Reading the interface of a minibinder against an SRPBCC family protein

The starting design is a 77-residue minibinder with three helices and a short strand, modelled against a bacterial SRPBCC family protein. All structures and binding effects here come from computation rather than measurement.

Target: MRQHEFTVDLPHSARRLWALFQRYDLWKEYAPAVLDVEIVYPGDAEGNGLLRRVVYPLPLGRRGESFELVKNVRANQGYDYVMLRTGLSGSMTLEPLGPNRTRLRFRETFHMTKPWLRWLEGPIYRFINKKNEESMRGAAAWLSAHLEFRPDLIDPS

Starting design: DDEDYKEYGNEFFIKMVAYIVRYLENDKGIKLDEDDLKELIDDFMDFFEDFGHDFDHGDDGDDTDELLDMLLEALRQ

Predicted structure:
């Protein structure tokens, strides 16, 4: 089982990106691979133990669903997740580069068990990571188009 | 729009498989016949279903043939 990582630098604060990512109801507004997100269990006050059902498109009008457990939540910094069906895990982290710049990092484990895919893992990950980066740039574009969206209306600094 | 997700699902899948077919031919010198392409399609479908439960009823046989036709069209571009 191999770990894969990508980063993307986004023109928003870590706190603002974090706030958007916690709005699971908004994922479908900026991520084409997300059709819906349902909170099955909300977890503790920090979000540890949150269970989300993510619905995604499959070809020929089919749809898939993934039940994902959120853990190791660090507000404004990141969290880990586990896909319950496969036990595959990942992490998302936010590293502030400046007041309006953040480096987003995803580390994910893909488990290529099918005969053709095992030896094609490299190019498959390159394709998938490009699409995931596009979704994160979509989140940044959404934030730029929705200046009213804020973690709170009180100056937090 | 409800119809946009159907286009995205097809576009993402077919573009990914076409990218891999071209990688095999151009970078590895391996040309796939139609039986190989069907097997590759099946492996990719199984891979994406392994991320989660496919809750729309999945008809495996007819889906592969339809996806192969779409793949062959995409590879002619």

The binder's first two helices lie against a largely hydrophobic helical stretch of the target, from Trp116 to Lys131. The binder's strand runs beside target Arg63 to Glu65, and its third helix meets target Pro59, Leu60 and Arg62. Substitutions always refer to the binder, and each variant is compared with the parent, the best design so far.

Would I20L/E49D be preferred over the parent for engaging the target?

Prediction: No, the parent binds better. Leu20, in the first helix, keeps isoleucine's contacts with target Pro123 and Ile124. In the second helix, Glu49 forms a salt bridge with target Arg62, whereas the shorter Asp49 only grazes target Arg85. The lost charge pair is a plausible cause, though leucine's shape may also matter.

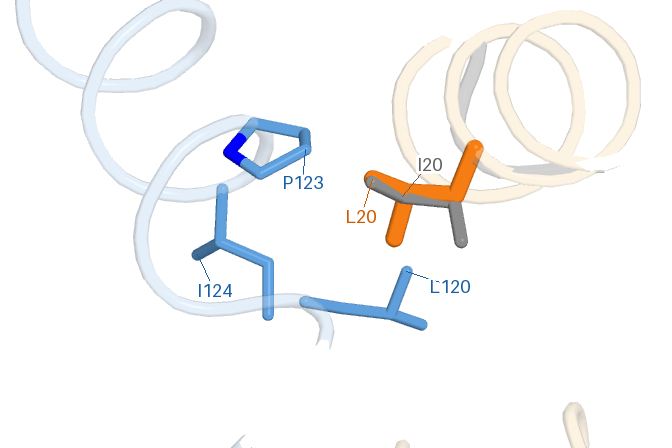
I20L beside target Leu120, Pro123 and Ile124, with the old side chain gray, the new one orange and target residues blue. Dashes in these pictures mark polar contacts in a single prediction; some don't hold up in repeat predictions, and the text doesn't count them.

Would dropping I20W/E66W from the panel mean missing a better binder?

Prediction: No, binding declines sharply. Trp20 trades target Ile124 for Trp119, and neighbouring binder residues Tyr19 and Tyr23 lose contacts, suggesting that the large ring disturbs the helix's fit. Trp66, in the third helix, touches target Leu60 as glutamate does.

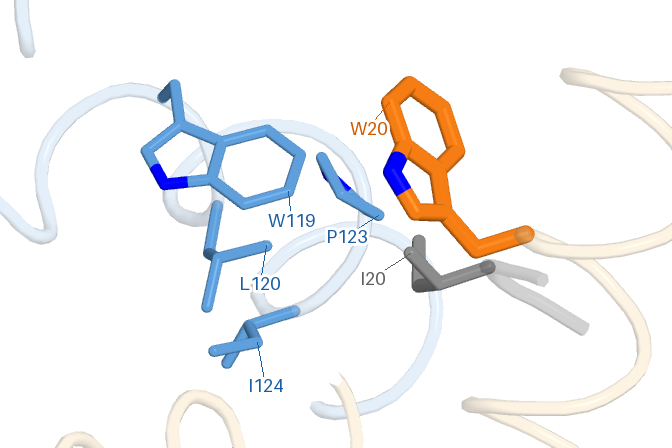
I20W with target Trp119, Leu120, Pro123 and Ile124.

How does L40W/F47M affect the thermodynamic favourability of binding?

Prediction: It goes down. Both positions lie in the second helix. Trp40 meets target Leu120 instead of Trp116, while Met47 keeps target Met112 and Leu117 but loses Phe110. A flexible chain may fill this hydrophobic patch less well than a ring.

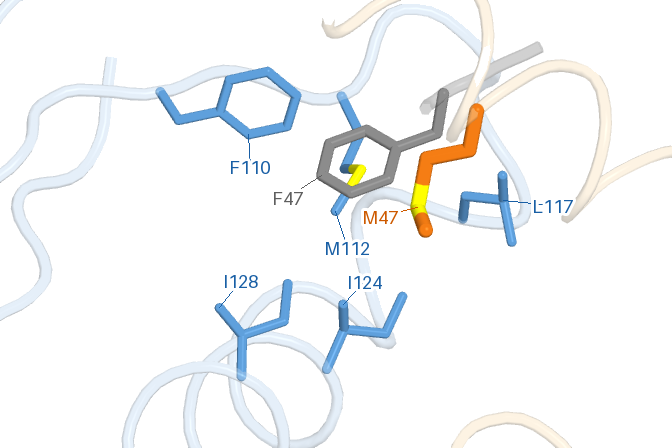
F47M with target Phe110, Met112 and Leu117.

Should D43L/M45Y leave binding intact, or change it?

Prediction: Change it, much for the worse. Leu43 still lies against target Lys114, Trp116 and Leu117, but cannot make aspartate's hydrogen bond to the Trp116 backbone. Tyr45 keeps methionine's contact with target Pro59 and adds a hydrogen bond to Arg62. Removing a negative charge near a lysine may hurt, but the contacts hardly explain so large a drop.

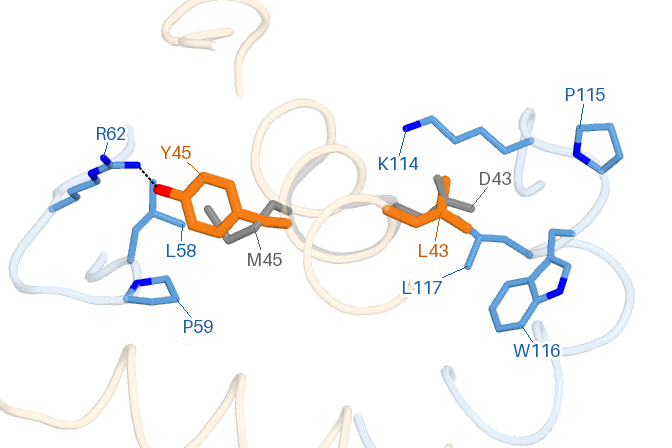
D43L/M45Y with target Pro59, Arg62, Lys114, Trp116 and Leu117.

Would Y8M/M45L engage the target better than the parent?

Prediction: No, the parent is preferred. In the first helix, Tyr8 covers target Pro32, Ala33 and Pro57; Met8 loses Ala33. Leu45 retains target Pro59. Aromatic rings stack well on prolines, which may favor tyrosine here.

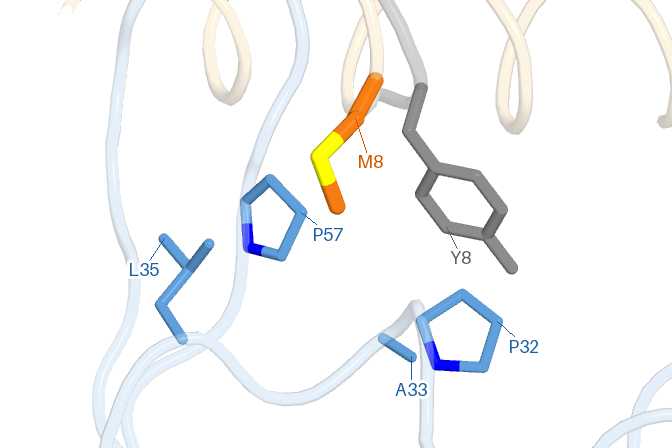
Y8M with target Pro32, Ala33 and Pro57.

Would leaving out D50R/L67V mean overlooking a better binder?

Prediction: No, binding falls steeply. Asp50 and Arg50 both merely skim the target around Arg85 and Thr86, but arginine brings positive charge to an already basic region. In the third helix, the shorter Val67 keeps target Leu60 and loses Pro59. Either could contribute.

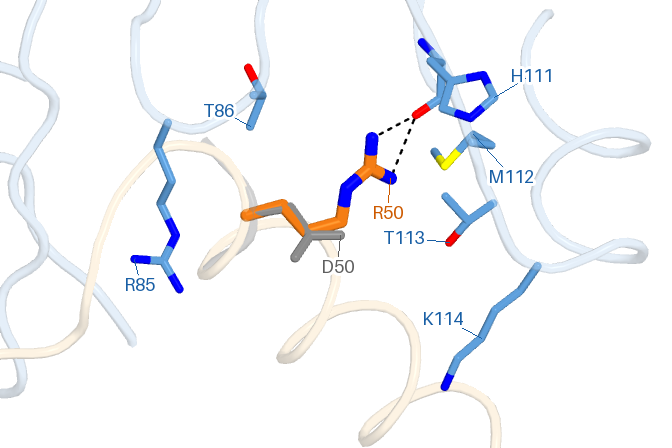
D50R with target Arg85, Thr86, His111, Thr113 and Lys114.

What does G9F/E66D do to the favourability of binding?

Prediction: It goes down greatly. Phe9 presses against target Pro57, Leu58 and Pro59, which glycine scarcely reaches, yet binder Tyr5 and Tyr8 lose contacts. The ring may wedge the first helix away. Asp66 also nearly loses glutamate's contact with target Leu60.

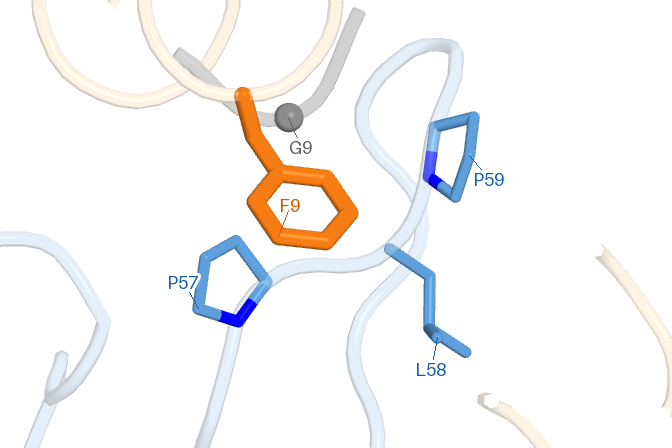
G9F with target Pro57, Leu58 and Pro59.

Should F12Y/I30Y be expected to preserve binding, or alter it?

Prediction: Alter it, for the worse. Tyr12, in the first helix, keeps phenylalanine's contacts with target Phe127 and Lys131. In the following loop, Ile30 rests on target Trp119, whereas Tyr30 only brushes it, making that the likelier source of the loss.

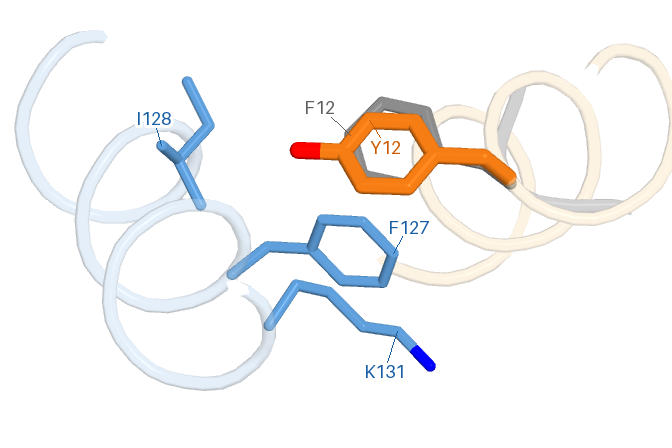
F12Y with target Phe127, Ile128 and Lys131.

Would L24K/L67K be preferred over the parent?

Prediction: No, the parent binds far better. Leu24, in the first helix, sits against target Trp119 and Leu120; Lys24 makes only glancing contact with Trp119. Lys67 keeps target Leu60 but loses Pro59. These nonpolar surfaces probably offer little to compensate a charged side chain.

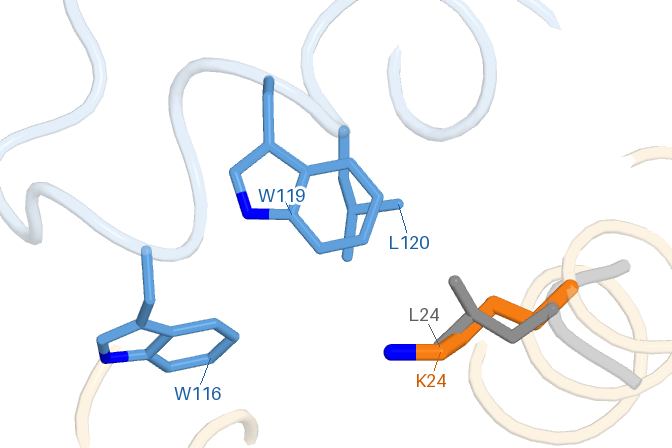
L24K with target Trp116, Trp119 and Leu120.

Would discarding F12H/L24A mean missing a better binder?

Prediction: No, binding declines greatly. His12 retains target Lys131 but loses Phe127, and Ala24 has no consistent contact in place of leucine's with target Trp119 and Leu120. Both substitutions remove hydrophobic surface, a likely reason for the decline.

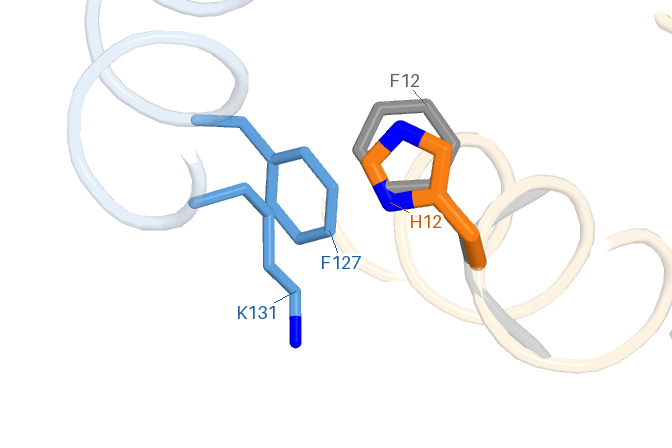
F12H with target Phe127 and Lys131.

How is the favourability of binding affected by F51N/D54V?

Prediction: It goes up. At the end of the second helix, Phe51 contacts target Met83, Leu88 and Phe110. Asn51 keeps Phe110, reaches His111 and hydrogen-bonds to its backbone. In the strand, Val54 gives up aspartate's salt bridge with target Arg62, resting against that residue and Leu58 instead.

Binder Asp50 also gains a hydrogen bond to target Thr113, and binder Phe55 a backbone hydrogen bond with target Arg63. Asparagine's amide suits exposed backbone and valine suits strands, so either may help. This variant becomes the parent.

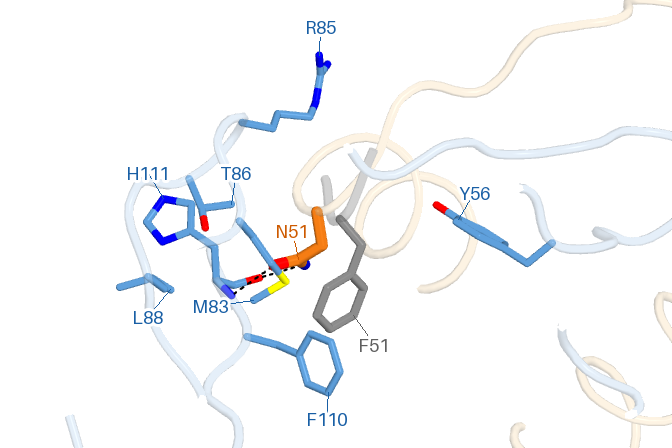
F51N with target Met83, Leu88, Phe110 and His111.

Should I20E/E66I leave binding as it is, or change it?

Prediction: Change it, greatly for the worse. The parent's Ile20 nestles among target Leu120, Pro123 and Ile124, and its Glu66 touches target Leu60. The variant cannot be placed reliably on the target, so its contacts are unknown. Burying a carboxylate in that hydrophobic patch would probably be costly.

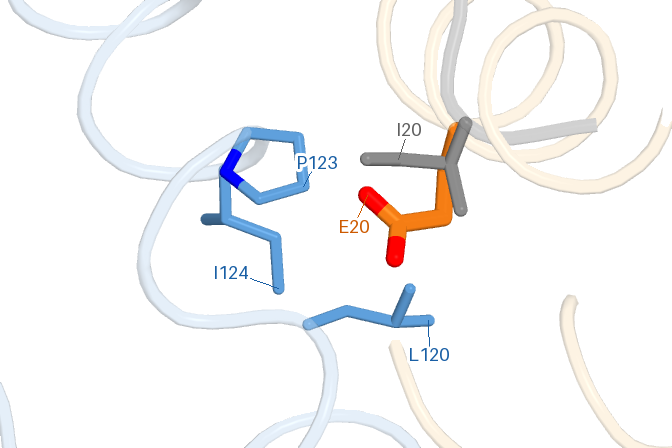
I20E, laid onto the parent's pose, with target Leu120, Pro123 and Ile124.

Would F55T/D63T be favored over the parent for engaging the target?

Prediction: No, the parent is much better. Phe55 spans target Val55, Arg63, Gly64 and Glu65. Thr55 hydrogen-bonds to the Arg63 backbone but rests only on Glu65. In the third helix, Thr63 keeps target Leu60 and forfeits aspartate's salt bridge with Arg62. Reduced coverage and the lost charge pair may both count.

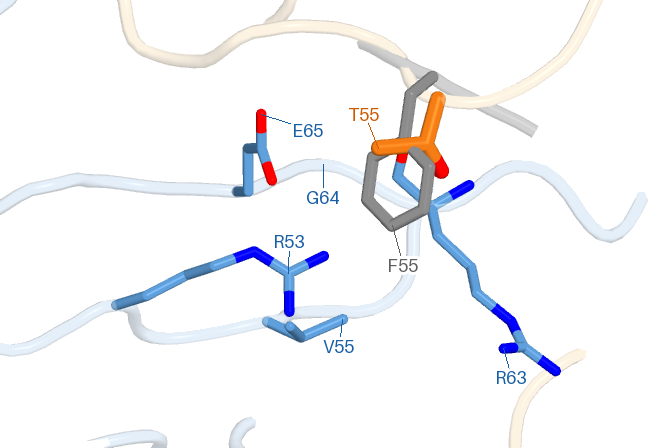
F55T with target Val55, Arg63, Gly64 and Glu65.

Would dropping F12Y/L72K from the panel mean missing a better binder?

Prediction: Yes, it binds better. Tyr12 again preserves the contacts with target Phe127 and Lys131, and binder Met16 gains target Ile128. Position 72, in the third helix, has no lasting target contact as leucine or lysine.

The contacts do not clearly explain the gain, and since F12Y also appears in an unfavourable pair, neither substitution can be credited alone. Both are carried into the new parent.

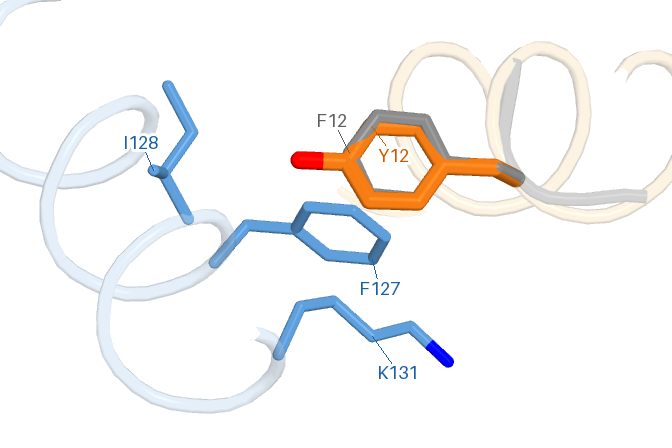
F12Y with target Phe127, Ile128 and Lys131.

How does the favourability of binding respond to M16K/D56W?

Prediction: It goes down sharply. The parent's Met16 lies against target Phe127 and Ile128, while Asp56 pairs with target Arg63 through its backbone and a salt bridge. No trustworthy placement emerges for the variant. Adding charge at a hydrophobic contact and removing a charge pair could each be responsible.

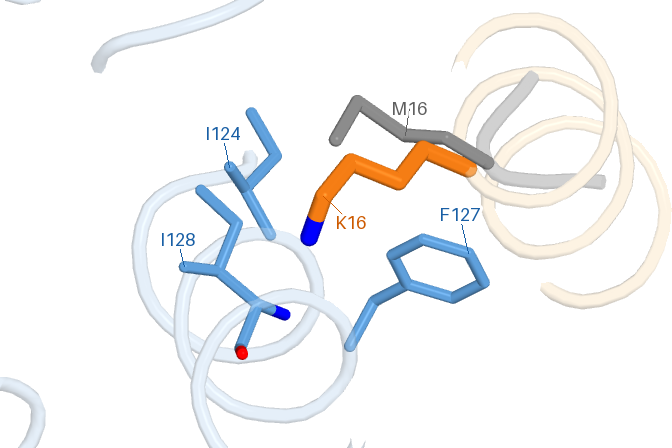
M16K, laid onto the parent's pose, with target Ile124, Phe127 and Ile128.

Should L32M/N51Y leave binding intact, or shift it?

Prediction: Shift it, for the worse. In the loop, Met32 loses leucine's contact with target Trp116. Tyr51 touches target Leu88 and Phe110 and hydrogen-bonds to Glu108, but gives up asparagine's bond to the His111 backbone. This fits a preference for a small polar residue at 51, without isolating it.

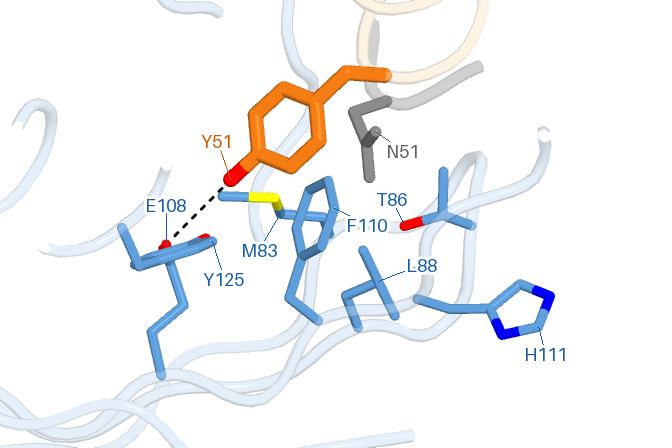
N51Y with target Leu88, Glu108, Phe110 and His111.

The best design overall carries F12Y/F51N/D54V/L72K. It is predicted to bind better than the starting design, with a confidently modelled interface.

Final design: DDEDYKEYGNEYFIKMVAYIVRYLENDKGIKLDEDDLKELIDDFMDFFEDNGHVFDHGDDGDDTDELLDMLKEALRQ

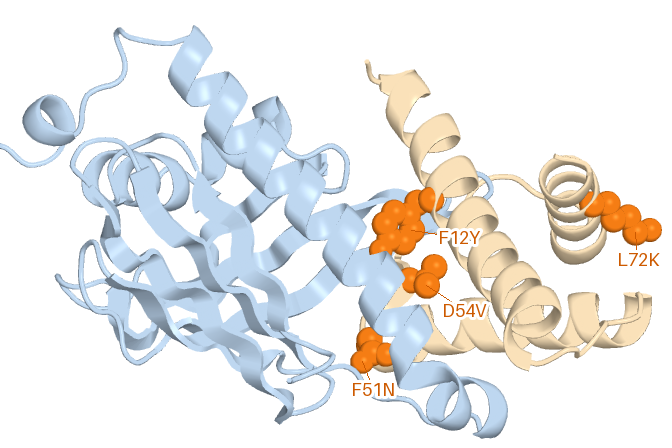
The final complex, with the target pale blue, the binder pale orange and side chains that differ from the start as orange spheres.

Since every variant pairs substitutions, preferences at single positions remain inferences. Along the target's helical stretch, the predictions favor hydrophobic binder residues of the right size: a tyrosine or phenylalanine ring at 12, then Met16, Ile20, Leu24, Ile30, Leu32, Leu40 and Phe47. Around the target's strand and loops, they favor aromatic Tyr8 and Phe55, tiny Gly9, and Leu67 reaching target Pro59. They also favor Asn51, which bonds to the target backbone, together with Val54.

Acidic binder residues at 43, 49, 50, 56 and 63 suit this arginine- and lysine-rich region, and every variant replacing Glu66 is predicted to fare much worse. The predictions argue against charge at binder positions 16, 20, 24 and 67, extra bulk at 9 and 20, and smaller side chains at 24, 55 and 67.